Designing a nanobody against an Arthrobacter HPt domain-containing protein

Target, an HPt domain-containing protein from Arthrobacter: MPGADAAHRFAATYTRMLPARVERINQALDDGDDHQAMDAVLSLKISSAMVGALQMEQHCARLEDALARTDRTGAAAAGEDVTRHQAELEKVLRVPGNKLLPVQALDKEGCSTPNKTGTLESNQTH

Starting nanobody, numbered sequentially along the chain: QVQLQESGGGLVQAGGSLRLSCAASGSTISGDIVGWYRQAPGKQREFVAISQDGSPYYAGSVKGRFTISRDNAKNTVYLQMNSLEPEDTAVYYCNVANEYGDYWGQGTQVTVSA

Modelled complex:
């Protein structure tokens, strides 16, 4: 039972780094640099899974798949979803009591999660 | 800017162990998200382990067998791999992520023979 402190620090760091990570993805997409975009999105996808930001993980997975297939339209659409969901996550995280849960609390069978509140602020269910 | 150099790969028998190292230079990695990924021939790069502040998370296929750790004094990330199986054969990549970028090493080959 390590660590509510560790889980809080991971979630806090995830939240702090999120704008810069999304910007790196967007810049790589704008530059047409698929290698850099793939590296950045894989890193965000795994961090999102770890904090239980499951819809962000899903958007990142779609972007990863589109880049692997050289699907430019799909990559642009998924990149926009990442950016939109970032804004929703930041809003949710500023409300007291709306914290992400660590993945170890979410690695059981379900797709249902207590922290889907980040996706409830979106009118897009992907 | 962070530069990463992996080492410790090689050929090992199934059931054996290896310890990978990833020496970081250019900036301290204390507080950064560190991780290990791998890529087998013909497959996409996949997640192995990630850690921040000593809070590790592992892919299901390696949980209980692999341990990620960090020595901040040496600015180095480690992956201890025990009970290796042929399916662990891959190039292993170190990753560090922070506000300035996502940094990757060149990879080190791990080959597990039956």
């Amino acid at each position: 039972m390590p660590g509510a402190d560790a889980a809080h620090r991971f979630a806090a760091t995830y939240t702090r780094m999120l704008p810069a990570r999304v910007e790196r993805i967007n810049q790589a997409l704008d530059d047409g640099d698929d290698h850099q975009a793939m590296d950045a999105v894989l890193s965000l996808k795994i961090s999102s899974a770890m904090v239980g930001a499951l819809q962000m993980e899903q958007h990142c997975a779609r972007l990863e798949d589109a880049l692997a297939r050289t699907d430019r339209t799909g990559a642009a659409a998924a990149g926009e979803d990442v950016t939109r969901h970032q804004a929703e996550l930041e809003k949710v995280l500023r409300v007291p009591g709306n914290k992400l849960l660590p993945v170890q609390a979410l690695d059981k069978e379900g797709c249902s999660t207590p922290n889907k509140t980040g996706t409830l602020e979106s009118n897009q269910t992907h | 800017q962070v530069q990463l150099q992996e080492s410790g790969g090689g050929l090992v028998q199934a059931g054996g162990s290896l310890r990978l190292s990833c020496a970081a230079s250019g900036s301290t990695i204390s507080g950064d998200i560190v991780g290990w990924y791998r890529q087998a021939p013909g497959k996409q790069r996949e997640f192995v382990a990630i850690s921040q502040d000593g809070s590790p998370y592992y892919a299901g296929s390696v949980k209980g067998r692999f341990t990620i750790s960090r020595d901040n004094a040496k600015n180095t990330v480690y992956l201890q791999m025990n009970s290796l199986e042929p399916e662990d054969t891959a190039v292993y990549y170190c990753n560090v992520a922070n506000e300035y970028g996502d940094y990757w090493g060149q990879g080190t080959q791990v080959t597990v023979s039956a």

All structures and binding effects described here were computed rather than measured, and should be read as predictions.

The first variant changed the nanobody's aspartate 53 to tryptophan, in CDR2, and was predicted to diminish binding. Asp53 had formed a salt bridge with target Arg9, whereas the tryptophan only rested against that arginine. The pose shifted, bringing framework Gln44 against target Ala68. A bulky neutral ring was probably a poor substitute for a small acid beside a positive charge. The starting nanobody remained the working design.

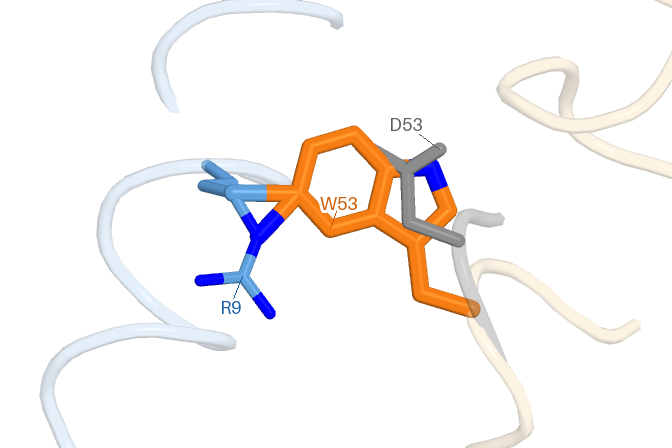
Aspartate 53 to tryptophan beside target Arg9, with the old side chain gray, the new one orange and target residues blue. Throughout, dashed lines are the polar contacts of just the one model drawn; the description keeps to bonds found in a majority of the models.

Changing serine 55 to methionine, also in CDR2, was predicted to boost binding. The serine had only grazed target Ala6 and Met50, but the longer methionine lay against target Phe10. A flexible nonpolar side chain suits an aromatic ring, and this contact apparently outweighed the accompanying loss of the salt bridge between binder Asp53 and target Arg9. This variant became the working design.

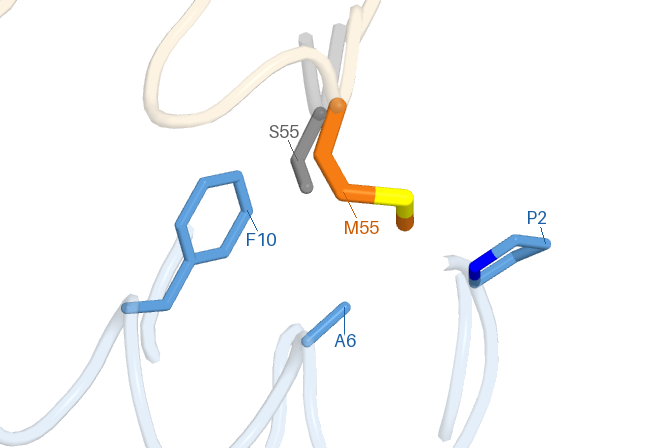
Serine 55 to methionine, with target Pro2, Ala6 and Phe10.

Isoleucine 50 to tyrosine and glutamine 52 to lysine in CDR2, combined with alanine 97 to valine in CDR3, were predicted to diminish binding sharply. Ile50 had sat against target Ile46 and Met50, and Gln52 against target Phe10 and Thr13, while Ala97 made only glancing contact. The variant could not be placed reliably on the target. Crowding by the tyrosine or a lysine charge near nonpolar residues might have contributed, but no single change could be blamed.

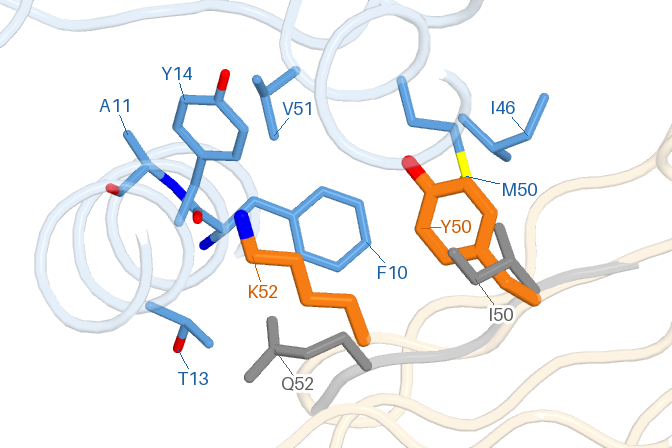
Glutamine 52 to lysine and isoleucine 50 to tyrosine, overlaid on the earlier pose near target Phe10, Thr13, Ile46 and Met50.

Alanine 97 to aspartate left predicted binding about the same. Where the alanine had skimmed target Met17, Arg21 and Ser43, the aspartate pressed against Met17 and formed salt bridges with target Arg21 and Arg24. However, binder Asp102 lost its own bridge to Arg24 and merely leaned on it. The neighboring acids may have competed for the arginine, and the change was not kept.

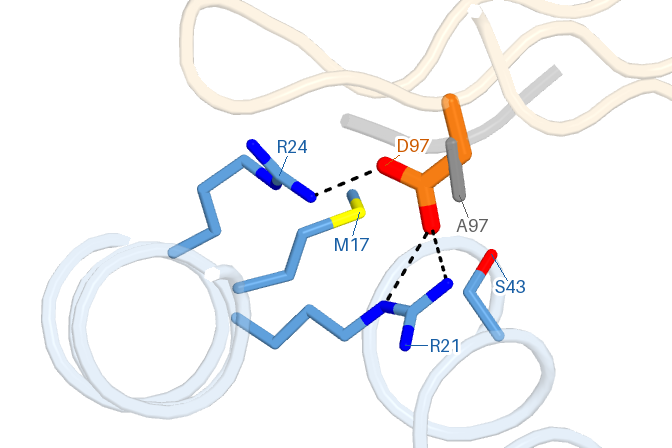
Alanine 97 to aspartate among target Met17, Arg21, Arg24 and Ser43.

A variant carrying isoleucine 50 to leucine in CDR2, with asparagine 98 to glutamine and glycine 101 to serine in CDR3, was predicted to diminish binding. Leu50 still reached target Met50 but no longer target Ile46. Position 98 stayed at the fringe of target Met17, and position 101 lost its faint contact with target Arg24. In the shifted pose, binder Ile33 left target Met17, although binder Phe47 met target Leu106 and binder Asp53 regained its salt bridge. Poorer packing on the target's helices was a plausible cause, though the changes were not separated.

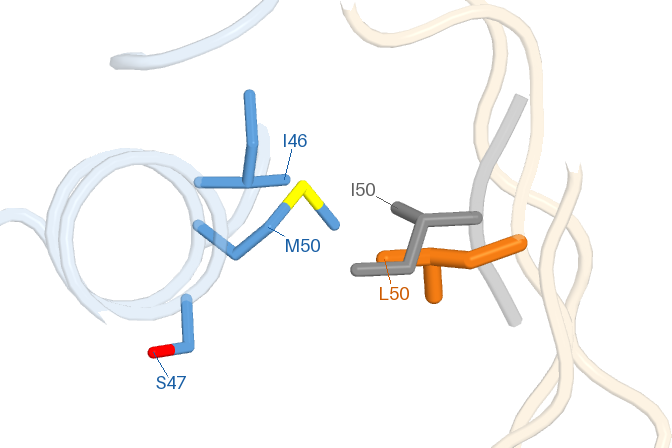
Isoleucine 50 to leucine, with target Ile46, Ser47 and Met50.

On its own, aspartate 102 to glutamine in CDR3 was predicted to diminish binding greatly. The aspartate had made a salt bridge with target Arg24 and a hydrogen bond with target Ser43. Glutamine kept the Ser43 bond and added one to the backbone of target Asp39, but touched Arg24 without balancing its charge. The pose moved, and framework Tyr37 came away from target Ile46. The acid's charge and short reach probably helped seat the wider interface.

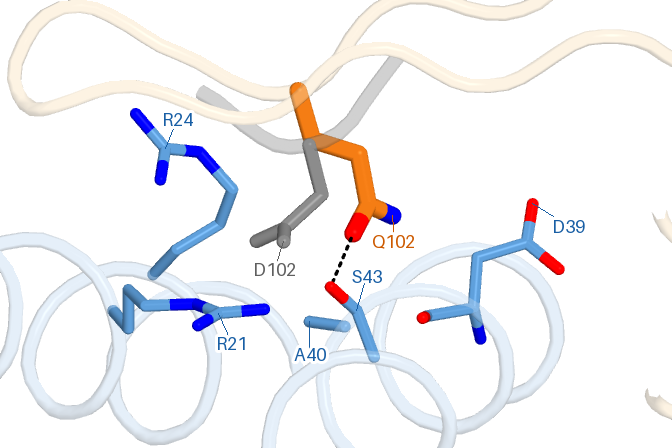
Aspartate 102 to glutamine, with target Arg21, Arg24, Asp39, Ala40 and Ser43.

Glycine 101 to tyrosine, in CDR3, left predicted binding essentially unchanged. Despite its size, the ring only brushed target Arg24, as the glycine had. Binder Asp102 exchanged its salt bridge with that arginine for simple contact, which suggested that losing this bridge need not be costly while the aspartate remained. The working design kept its glycine.

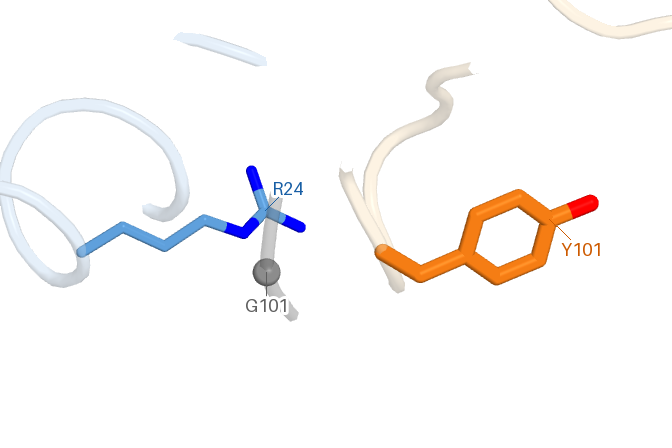
Glycine 101 to tyrosine beside target Arg24.

Together, glutamine 52 to histidine and tyrosine 58 to leucine in CDR2 and aspartate 102 to methionine in CDR3 were predicted to diminish binding severely. No reliable pose emerged, so the new contacts were unknown. Gln52 had rested on target Phe10 and Thr13, while Tyr58 had no consistent partner. Methionine could supply neither the charge nor the strong hydrogen bonding that Asp102 had offered target Arg24 and Ser43, making it a likely but unproven contributor.

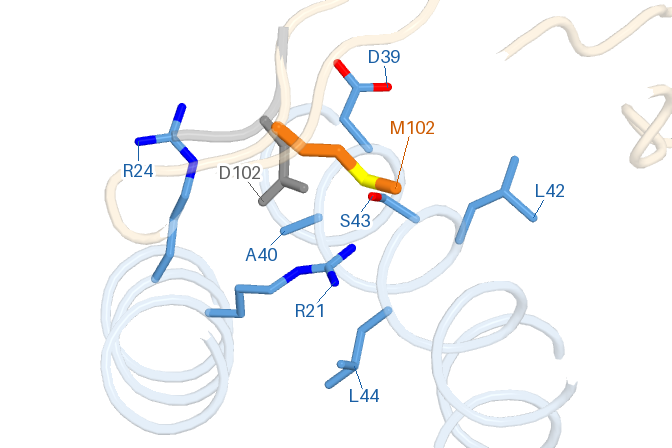
Aspartate 102 to methionine, overlaid on the earlier pose near target Arg21, Arg24, Asp39 and Ser43.

Tyrosine 57 to phenylalanine, in CDR2, had no appreciable predicted effect. Either ring lay against target Met50, although binder Ile50 lost touch with that methionine in the variant. The hydroxyl seemed dispensable in this setting, but removing it offered no advantage, so the tyrosine stayed.

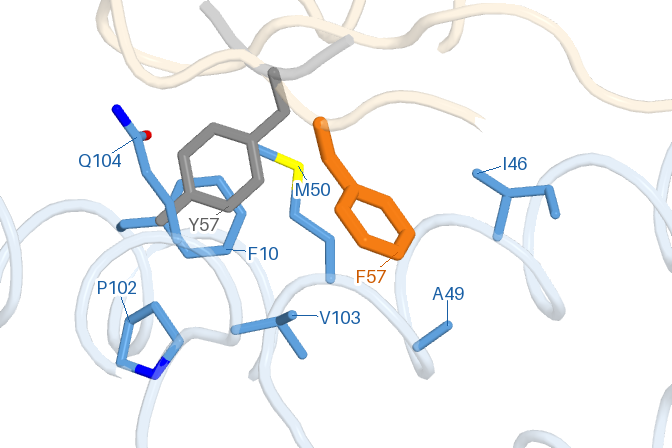
Tyrosine 57 to phenylalanine, with target Phe10, Ile46, Ala49 and Met50.

At the neighboring position, tyrosine 58 to tryptophan made little difference to predicted binding. The tyrosine had made no lasting contact, and the larger ring only just reached target Asp107. This position probably lay too far toward the rim for extra bulk to matter, and the change was dropped.

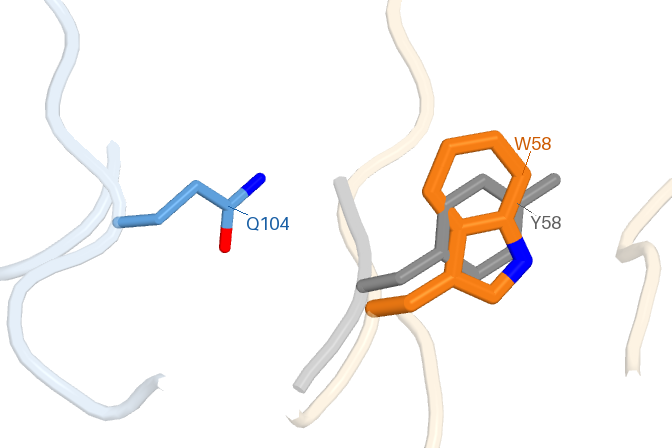
Tyrosine 58 to tryptophan, with target Gln104.

Methionine 55 to asparagine, tyrosine 57 to isoleucine and aspartate 102 to serine were jointly predicted to diminish binding by a wide margin, and the variant had no dependable placement. The changes replaced the two CDR2 side chains covering target Phe10 and Met50, along with the CDR3 acid facing target Arg24 and Ser43. Both the nonpolar and the charged parts of the interface may have suffered, in unknown shares.

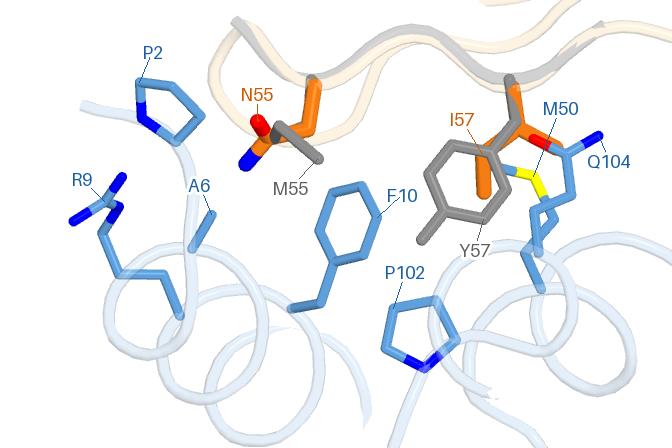
Tyrosine 57 to isoleucine and methionine 55 to asparagine, overlaid on the earlier pose near target Ala6, Arg9, Phe10 and Met50.

Glutamine 52 to threonine, in CDR2, was predicted to boost binding. Glutamine had touched both target Phe10 and Thr13, whereas threonine kept only Phe10, so the contacts did not explain the gain. A short, branched side chain gives up less freedom on binding, which might have helped. Thr52 joined Met55 in the working design.

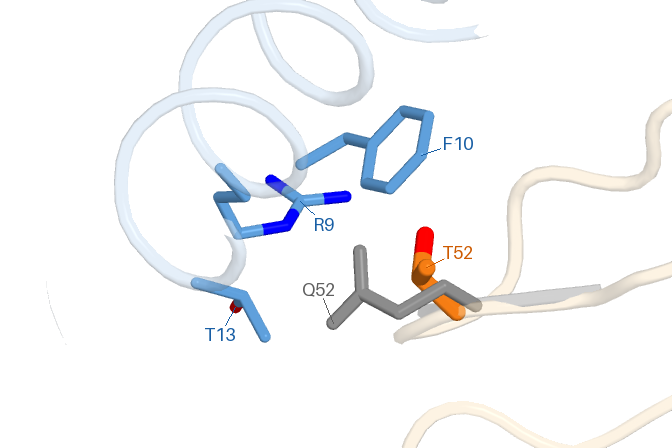
Glutamine 52 to threonine, with target Arg9, Phe10 and Thr13.

The next variant combined threonine 52 to glutamine and proline 56 to threonine in CDR2 with alanine 97 to aspartate in CDR3, and was predicted to diminish binding sharply. Gln52 kept target Phe10 and hydrogen-bonded to target Thr13, while Thr56 lost the proline's slight contact with target Gln104. Asp97 again paired with target Arg21 and Arg24 as binder Asp102 lost its bridge. Binder Ile33 also left target Thr13, and binder Glu99 left target Met17. Undoing the previous gain and removing a loop-stiffening proline could both have contributed, but the new polar bonds evidently did not compensate.

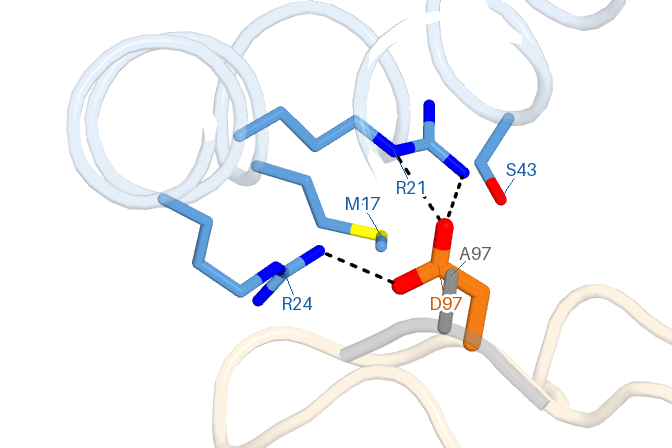
Alanine 97 to aspartate, with target Met17, Arg21, Arg24 and Ser43.

Isoleucine 33 to tyrosine in CDR1, threonine 52 to glutamine in CDR2 and tyrosine 100 to arginine in CDR3 were together predicted to boost binding. Ile33 had touched target Thr13 and Met17, whereas Tyr33 stretched from Met17 to target Ser47 and Met50. Position 52 moved from target Phe10 to Thr13 and Met50, and position 100 still only grazed target Arg24. Binder Met55 traded target Ala6 and Gln104 for Phe10, and binder Tyr57 gained target Ala49. A ring spanning two helical stretches was a plausible source of the gain, though it was never tested alone. All three changes entered the working design.

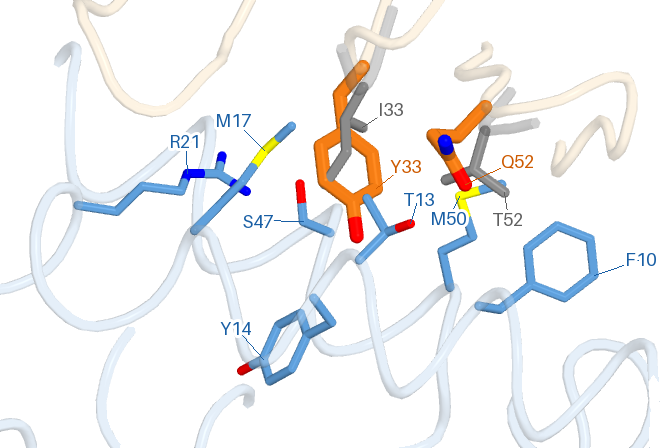
Isoleucine 33 to tyrosine and threonine 52 to glutamine, with target Phe10, Thr13, Met17, Ser47 and Met50.

With glycine 101 to alanine, in CDR3, predicted binding stayed roughly level. The glycine's backbone hydrogen bond to target Arg24 gave way to a faint contact. As the pose shifted, binder Tyr33 left target Met50 for Phe10 and Thr13 and hydrogen-bonded to the Phe10 backbone, while binder Gln52 lost target Thr13 and Met50. Gains and losses apparently offset each other, and the glycine stayed.

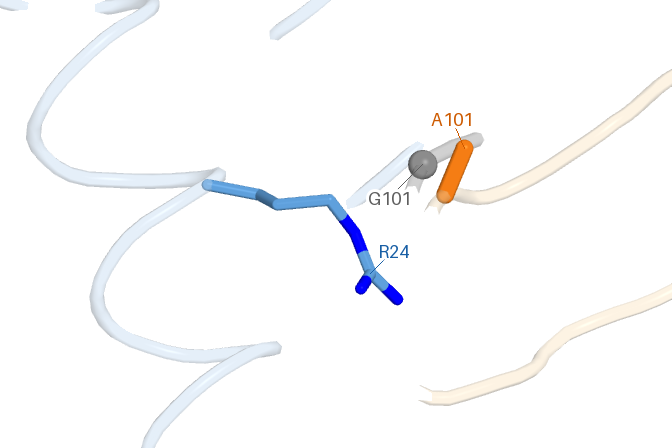
Glycine 101 to alanine beside target Arg24.

Tyrosine 33 to phenylalanine in CDR1, with aspartate 53 to glycine and tyrosine 57 to leucine in CDR2, was predicted to diminish binding greatly. Phe33 retained the tyrosine's partners and added target Tyr14. Gly53, however, lost the salt bridge to target Arg9 and only skimmed target Phe10, and Leu57 kept target Met50 but not Ala49 or Gln124. The lost contacts pointed toward the CDR2 changes, though a role for the Tyr33 hydroxyl could not be excluded.

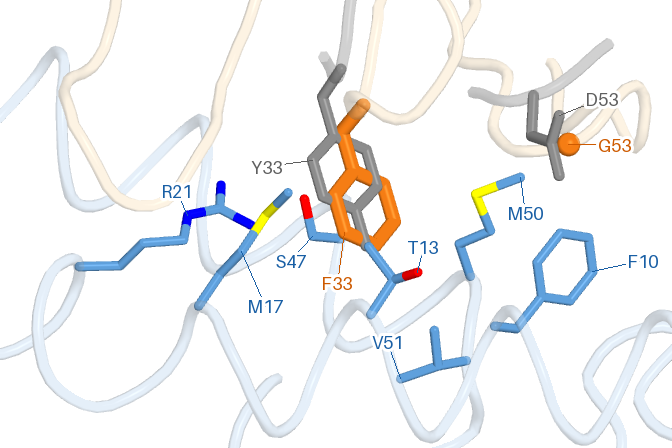
Tyrosine 33 to phenylalanine and aspartate 53 to glycine, with target Phe10, Thr13, Met17, Ser47 and Met50.

A variant with tyrosine 33 to glutamine, tyrosine 58 to glutamine and glutamate 99 to lysine, one change in each CDR, was predicted to diminish binding severely. Gln33 replaced the ring's packing with hydrogen bonds to target Arg21, Ser43 and Ser47, and position 58 remained without a partner. Lys99 kept a backbone hydrogen bond to target Arg24 but lost the glutamate's salt bridge to target Arg16 and its contact with target Met17. The pose shifted, and binder Met55 and Tyr57 left target Phe10 and Ala49, respectively. Lost nonpolar cover and a positive charge near arginines were both plausible causes. The working design was retained.

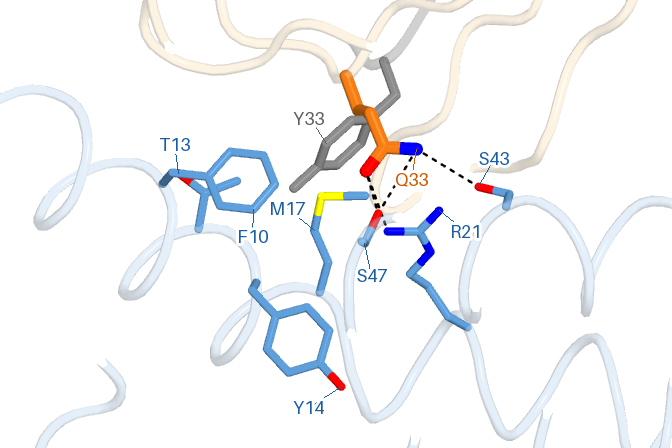
Tyrosine 33 to glutamine, with target Met17, Arg21, Ser43 and Ser47.

The best design overall carried isoleucine 33 to tyrosine, serine 55 to methionine and tyrosine 100 to arginine, with position 52 back at glutamine. Its interface was modelled with confidence, and the combination was predicted to boost binding greatly over the start.

Final nanobody: QVQLQESGGGLVQAGGSLRLSCAASGSTISGDYVGWYRQAPGKQREFVAISQDGMPYYAGSVKGRFTISRDNAKNTVYLQMNSLEPEDTAVYYCNVANERGDYWGQGTQVTVSA

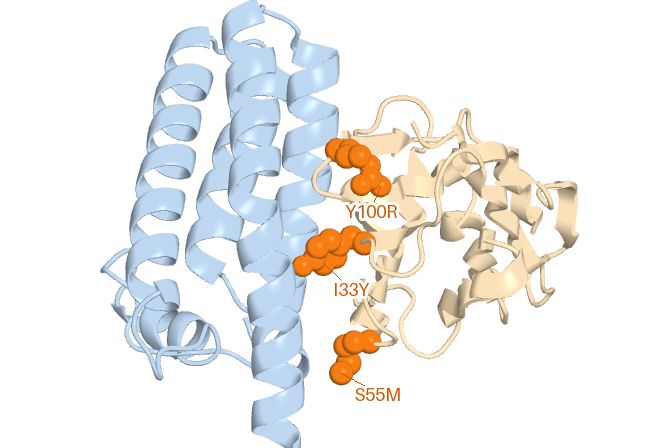
The final complex, with the target pale blue, the nanobody pale orange and side chains that differ from the start as orange spheres.

The predictions favored a binder that covered the target's nonpolar helical surface with aromatic and aliphatic side chains. Binder Tyr33 spanned target Met17, Ser47 and Met50, binder Met55 lay on target Phe10, and an aromatic ring at binder position 57 met target Met50. Binder Ile50 and framework Tyr37 and Phe47 gathered around target Ile46. At binder position 52, neutral threonine or glutamine served, depending on the surrounding changes.

Around that surface, the predictions favored acids facing the target's arginines. The clearest case was binder Asp102 by target Arg24 and Ser43, accompanied by binder Glu99 at target Arg16 and binder Asp53 at target Arg9. Framework Arg45 supplied the opposite charge for target Asp39. Extra bulk at binder positions 58 and 101, or another acid at 97, brought no predicted benefit alone. The predictions argued against removing the acid at 102 or putting a bulky ring at 53. Less certainly, because the changes came in groups, they also disfavored replacing Ile50, placing lysine at 52 or 99, losing the ring at 57, and using polar amides at 33 or 55.